# Side-chain replacements in an antibody Fv modelled against an RpiR-type helix-turn-helix domain

The target was an HTH rpiR-type domain-containing protein from Chloroflexota, possibly represented by a single domain. The site was a mostly helical, arginine-rich surface with several acidic residues. All structures and binding effects were predictions from scored computer models, not measurements.

Target sequence: MFLGDPSLTLPASSQAHAESRRPKEVSMFKERIAQHYARLGRNQKRIADFLTQEYREAAFMNGSAVSQRLDVDPATVTRLAQRLGYAGYPELLREIQELVKQELKAAYG

Starting Fv sequence: VH: DVQLQESGPGLVKPSQSLSLTCTVTGYLDDKYNHYNWIRQFPGNKLEWMGYIHYLGITEYNPSLKSRISITRDTSKNQFFLQLNSVTTEDTATYYCAIDYYNTDYWGQGTLVTVSA VL: DIVLTQSPTIMSVSPGEKVTLTCSASSSVDTDDLYWYQQKPGSSPKVWIYSASKLLSGVPARFSGSGSGTSYSLTISSMEAEDAASYFCLQDEYAPPTFGGGTKLELK

Computed backbone of the complex, before any changes:
Amino acid sequence: MFLGDPSLTLPASSQAHAESRRPKEVSMFKERIAQHYARLGRNQKRIADFLTQEYREAAFMNGSAVSQRLDVDPATVTRLAQRLGYAGYPELLREIQELVKQELKAAYG
Amino acid sequence: DVQLQESGPGLVKPSQSLSLTCTVTGYLDDKYNHYNWIRQFPGNKLEWMGYIHYLGITEYNPSLKSRISITRDTSKNQFFLQLNSVTTEDTATYYCAIDYYNTDYWGQGTLVTVSA
Amino acid sequence: DIVLTQSPTIMSVSPGEKVTLTCSASSSVDTDDLYWYQQKPGSSPKVWIYSASKLLSGVPARFSGSGSGTSYSLTISSMEAEDAASYFCLQDEYAPPTFGGGTKLELK
């Protein structure tokens, strides 16, 4: 199973009715970030920007790796996830990973 | 090394608009930056006015929201403040600033006096 | 808006004395989102302490920051002439970011 993005192997398959099925319920973290962005602190915004722009890279990164990459306190990564409505970063990460998995499925079937 | 310089008229009449330019020179990684305007009143009180995000999203201080506009020209490495319907209470030194990691870069400031 | 209150407005201190500046918040602020700025006359403010207690590179070790919740302080262990400046706290946890009113620190 590839852990990367959506454009990878496995035979592509078309959806029977694409208009009635949308992936937005599965990939909610970007929507939550958009809804909360104005109320995030400075470092939380930096983390949120990274997660939305580089989610394929972030899918391989625990909270410590994110904190080191962005030079932020590990606690800030946790508090961002909680402010977005997750229990902590591991739950947010799982949702990021699910988006990547869905993209791989859409690309290869 | 990054440098910021504010420019624009130093005197504005009441009810008119205040327009300032921040010119950025030097290299700064452009991703994830917030391009801010902050003002400092006589008596030294500082007020964050708003920013434009590197992707063009803006956030404004609610106290100014009906009067303020911040825009950016990435091709000229500039960003702009417009404050409408000014009064003498808008007299202040205006700073532009860019957030960067755990610090920020500020211009030297420009005094704008609102007077009849 | 979160109101940050700094007092006194002006403080005069002799060389070598310990200085403590305070910043009180109207509601709790996360330490990660509490900054201190130094501003000298004729210059723009610059970050001095970030995350409540972490010194920016180049800040003398005689400076320290502490606090949590609604109460924060900046301490200079031994006043030097170059430390005379205005000091502002800033919270950036809740929009809009807000500054304290500042304390002007003067050398006696």

Numbering is sequential along each chain. Antibody residues are labelled heavy or light, and unlabelled residues belong to the target. Each mutant was compared with the parent sequence, the best design up to that point.

## Heavy Y100K + T103A

In CDR-H3, heavy Y100 had no steady target contact, while heavy T103 formed a backbone hydrogen bond to R42. The mutant scored about level with the parent, which was retained. Neither new residue held a steady contact, and the pose shifted, losing contacts with K45, D71 and R79. These losses did not explain the unchanged outcome.

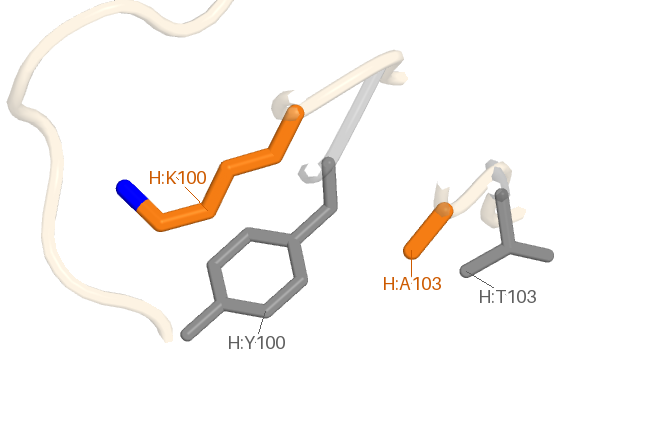
Heavy Y100K + T103A, with the old binder overlaid on the new pose and no target residue near enough to draw; close-ups show old side chains in gray, new in orange and target residues in blue. Only one of the repeated predictions is pictured each time, with dashes for its possible hydrogen bonds; only those that persist from model to model count as bonds in the text.

## Heavy Y51V + light Y35G + light E93R

Heavy Y51 (CDR-H2) grazed Y37 and K45, light Y35 (CDR-L1) grazed R42 and N43, and light E93 (CDR-L3) formed a salt bridge with R83. The mutant scored far below the parent and was dropped. It could not be placed reliably on the target. Removing two aromatic rings may have undermined the loops, but the replacements could not be separated.

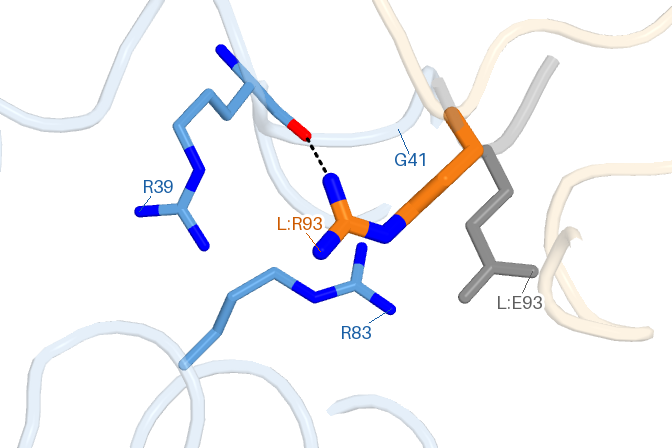
Light E93R with target R39, G41 and R83.

## Heavy Y32F + light D33L + light Y35S

Heavy Y32 (CDR-H1) lay against D49 and F50 and hydrogen-bonded to E54. Light D33 skimmed G41 and R42, and light Y35 skimmed R42 and N43. The mutant was predicted to bind more weakly and was discarded. Heavy F32 packed against R46, D49 and F50 but lacked the hydroxyl for E54. Light L33 met G41, light S35 had no steady partner, and the light D32 salt bridge to R79 disappeared. The lost polar contacts plausibly contributed.

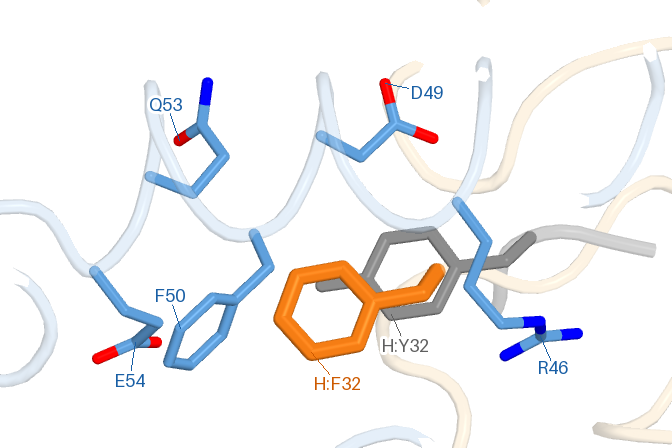
Heavy Y32F with target R46, D49, F50, Q53 and E54.

## Light E93Y

This replacement removed the glutamate paired with R83. The score was essentially unchanged, and the parent stayed. Light Y93 rested against R83, suggesting that packing could substitute for the salt bridge.

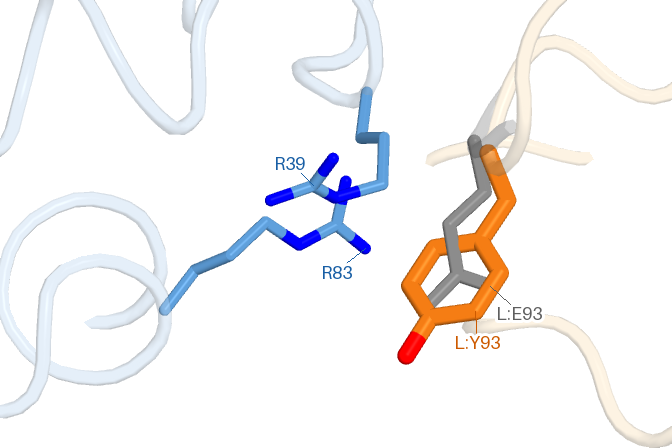
Light E93Y with target R39 and R83, the old binder overlaid on the new pose.

## Light Y35F

Light Y35 had only marginal contact with R42 and N43. The mutant was neither superior nor inferior by the score and was not kept. Light F35 still brushed R42, so the hydroxyl appeared dispensable.

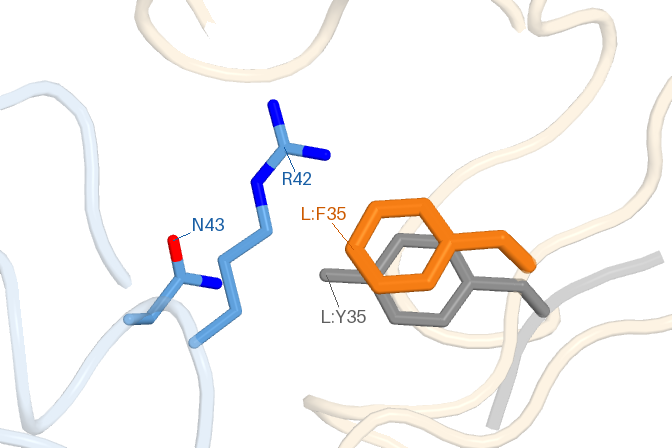
Light Y35F with target R42 and N43.

## Heavy L55A + light D33W

Heavy L55 (CDR-H2) packed against Q53, and light D33 sat at the fringe of G41 and R42. The mutant was far inferior by the score and was rejected. No dependable pose emerged. A bulky tryptophan may have crowded the target loop, although the loss of the leucine could also have contributed.

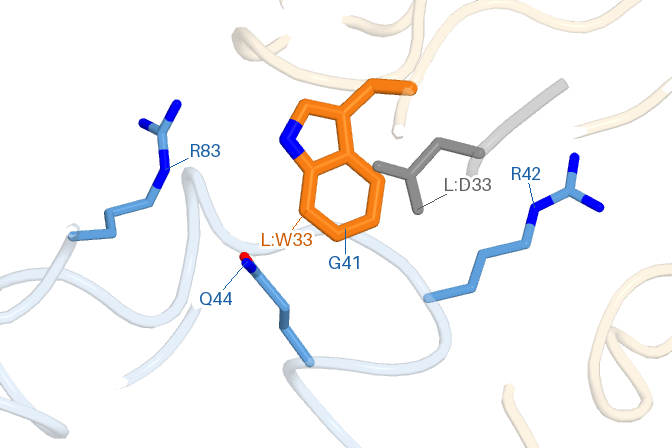
Light D33W with target G41, R42, Q44 and R83.

## Light E93R

Here the salt-bridge partner of R83 was reversed in charge on its own. The mutant was predicted to bind about as tightly as the parent, which remained in place. Light R93 packed against R83 despite their like charges and hydrogen-bonded to the R39 backbone, perhaps offsetting the repulsion. The earlier triple mutant's decline therefore probably involved its tyrosine replacements.

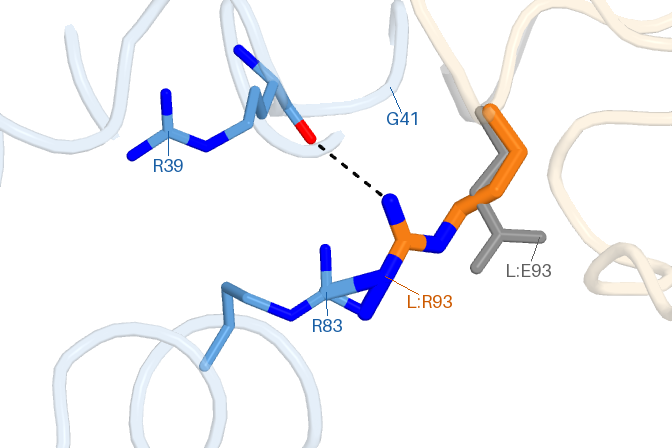
Light E93R with target R39, G41 and R83, the old binder overlaid on the new pose.

## Heavy Y101D + light D32T

Heavy Y101 (CDR-H3) lay against R46 and D71. Light D32 (CDR-L1) bonded to T76 and R79 but sat near the like-charged D73. The mutant scored on a par with the parent and was not adopted. Heavy D101 gained a salt bridge to R46 and a backbone hydrogen bond to R42. Light T32 kept T76, packed on D73 and bonded to N43. Lost salt bridges to R79 and, from heavy D104, to R42 may have cancelled these gains.

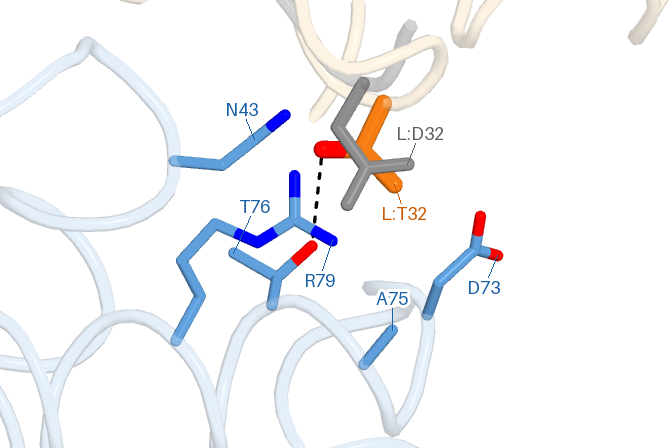
Light D32T with target N43, D73, A75, T76 and R79.

## Heavy Y101I

The tyrosine against R46 and D71 was exchanged for a smaller, branched side chain. The mutant was predicted to bind more tightly and became the parent sequence. Heavy I101 kept both contacts, while heavy Y32 gained packing on R46 and light D33 a salt bridge to R83. Reduced bulk may have let neighbouring loops settle closer.

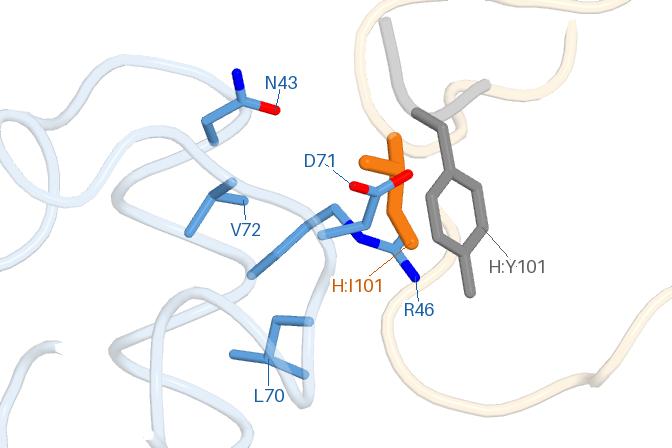
Heavy Y101I with target N43, R46, L70, D71 and V72.

## Heavy I57P + light E93G

Heavy I57 (CDR-H2) touched L3 near the target's N-terminus, and light E93 packed and paired with R83. The mutant scored above the parent, and both replacements were carried forward. Heavy P57 packed on F2, light G93 hydrogen-bonded to R83 through its backbone, and heavy H53 gained a hydrogen bond to Y37. Proline and glycine both alter backbone preferences, so either might have improved loop fit.

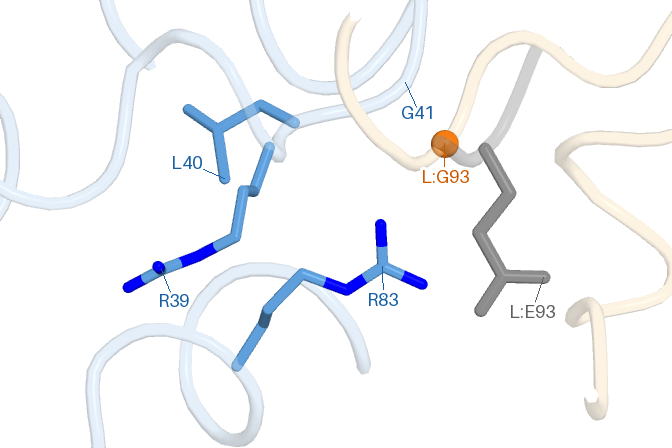
Light E93G with target R39, L40, G41 and R83.

## Heavy Y54H + heavy E59P + light G93S

In CDR-H2, heavy Y54 lightly touched D49 and Q53, and heavy E59 grazed A38. Light G93 bonded to R83 through its backbone. The mutant was predicted to bind much more weakly and was dropped. Light S93 preserved that bond, heavy H54 only brushed Q53, and heavy P59 had no steady contact. Hydrogen bonds to Y37, N43 and R46 vanished elsewhere, possibly because proline distorted the strand supporting CDR-H2.

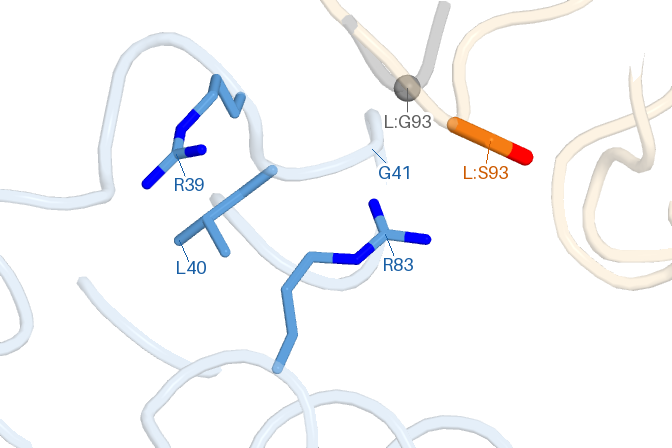
Light G93S with target R39, L40, G41 and R83.

## Heavy Y32D + light Y94D

Heavy Y32 packed against R46, D49 and F50, with a backbone hydrogen bond to R46. Light Y94 (CDR-L3) had no steady partner. The mutant was inferior by the score and was set aside. Light D94 formed a salt bridge with R83, but heavy D32 lost the ring's packing and put negative charge beside D49. The pose shifted and heavy I101 left R46 and D71, costs that apparently outweighed the new contacts.

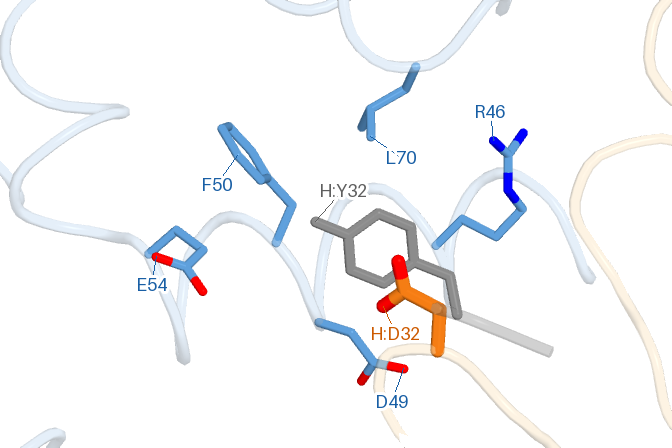
Heavy Y32D with target R46, D49, F50, E54 and L70.

## Heavy I101G + light D30E

Heavy I101 packed against R46 and D71, while light D30 (CDR-L1) paired with R83. The mutant was superior by the score and replaced the parent. In a shifted pose, heavy G101 formed a backbone hydrogen bond to R42 and light E30 paired with R79. Heavy N102 bonded to R46, and heavy Y32 traded R46 for Q53 and E54. A more flexible CDR-H3, the longer acidic side chain, or both may have allowed this rearrangement.

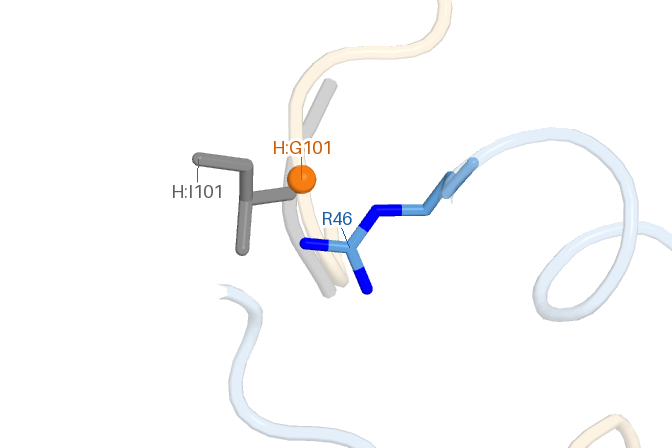
Heavy I101G with target R46, the old binder overlaid on the new pose.

## Heavy Y51L + H53Y

Heavy Y51 contacted M1 and F2. Heavy H53, also in CDR-H2, packed against F2, Y37 and D49 and hydrogen-bonded to the last two. The mutant scored below the parent and was discarded. Heavy L51 had no steady contact, heavy Y53 retained only packing on Y37, and light D33 lost contacts with R42 and N43. Tyrosine probably could not reproduce the compact histidine's two hydrogen bonds, although the leucine may have shared the cost.

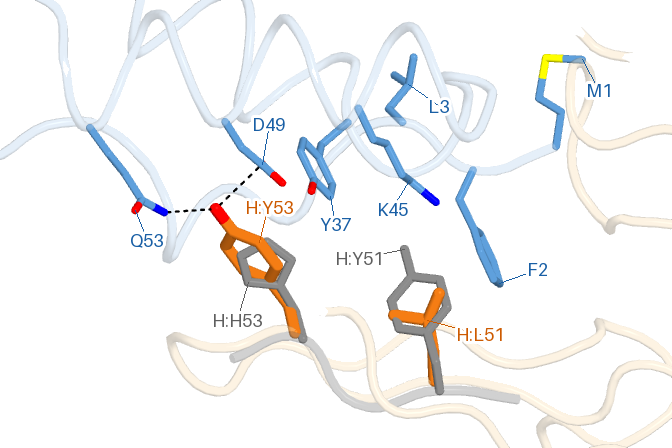
Heavy Y51L + H53Y with target M1, F2, L3, Y37, K45, D49 and Q53.

## Heavy Y51E + heavy L55A + light D92T

Heavy Y51 lay against M1 and F2, and heavy L55 grazed Q53. Light D92 (CDR-L3) packed on R42 and shared a backbone hydrogen bond with it. Weaker binding was predicted, so the parent was kept. Heavy E51 paired with K45 and heavy A55 touched L3, while light T92 kept the backbone bond without the packing. The new salt bridge seemingly did not compensate for losing the aromatic ring and an acid near R42.

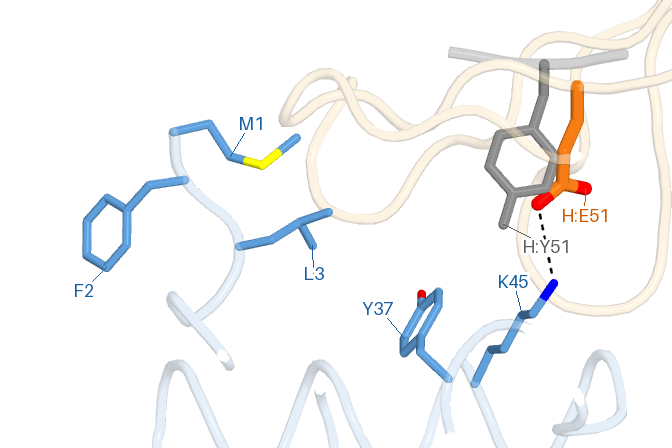
Heavy Y51E with target M1, F2, L3, Y37 and K45.

## Heavy H34F + E59Q + D99S

Heavy H34 (CDR-H1) packed against M1 and K45 and hydrogen-bonded to Y37. Heavy E59 touched A38, and heavy D99 (CDR-H3) packed and paired with R42. The mutant was predicted to bind more tightly, and all three replacements were kept. Heavy F34 packed against Y37 and K45, heavy Q59 added hydrogen bonds to K45 and the A38 backbone, and heavy S99 only brushed R42. A better fit around Y37 and K45 may have outweighed the lost salt bridge.

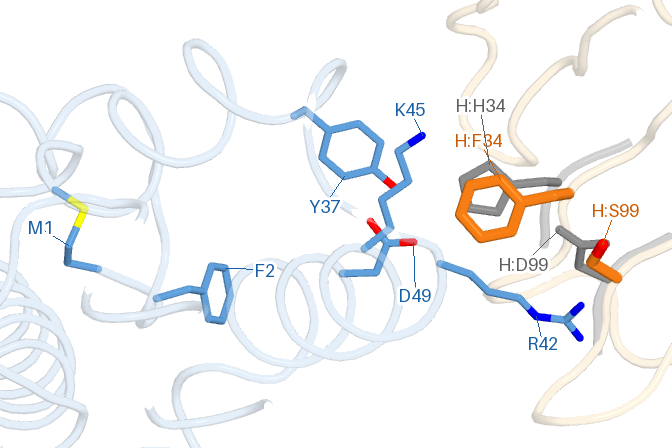
Heavy H34F + D99S with target M1, F2, Y37, R42, K45 and D49.

## Final design and target preferences

The best design scored far above the start and had a confidently modelled interface. It carried heavy H34F + I57P + E59Q + D99S + Y101G and light D30E + E93G.

Final Fv sequence: VH: DVQLQESGPGLVKPSQSLSLTCTVTGYLDDKYNFYNWIRQFPGNKLEWMGYIHYLGPTQYNPSLKSRISITRDTSKNQFFLQLNSVTTEDTATYYCAISYGNTDYWGQGTLVTVSA VL: DIVLTQSPTIMSVSPGEKVTLTCSASSSVETDDLYWYQQKPGSSPKVWIYSASKLLSGVPARFSGSGSGTSYSLTISSMEAEDAASYFCLQDGYAPPTFGGGTKLELK

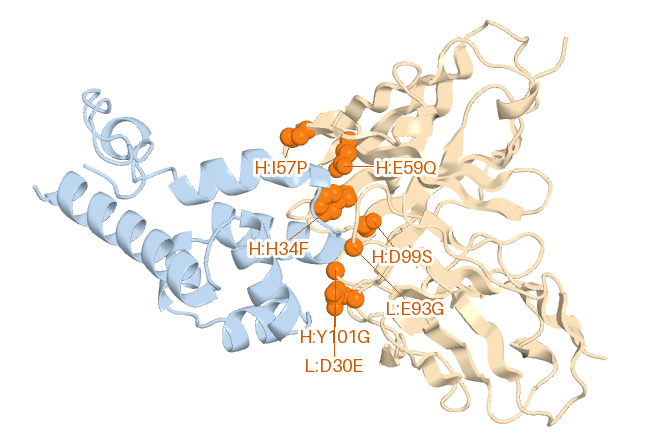
The final complex, with the target pale blue, the binder pale orange and side chains differing from the start as orange spheres.

The predictions favored aromatic packing and well-placed hydrogen bonds along the helix running from N43 to Q53. The favored arrangement had tyrosine at heavy 32 against D49, F50 and Q53, with its hydroxyl available to E54, and histidine at heavy 53 bridging Y37 and D49. Heavy F34, Y51 and Q59 surrounded K45 with two rings and a neutral amide.

R42 was held largely through the backbone of heavy G101, heavy T103 and light D92. The models favored less bulk at heavy 101, next to heavy N102, which bonded to R46 and D71. Complementary charges lay around this core, with heavy K31 at E54, light E30 at R79 and light K54 at D71, while light D32 hydrogen-bonded to N43 and T76.

Adding salt bridges was not enough to improve predicted binding, and light 93 tolerated either charge. The predictions disfavored mutants that removed the ring at heavy 32, heavy 51 or light 35, replaced heavy H53, or introduced proline at heavy 59 or tryptophan at light 33. Each of these was tested only in combination, so the individual penalties remained uncertain.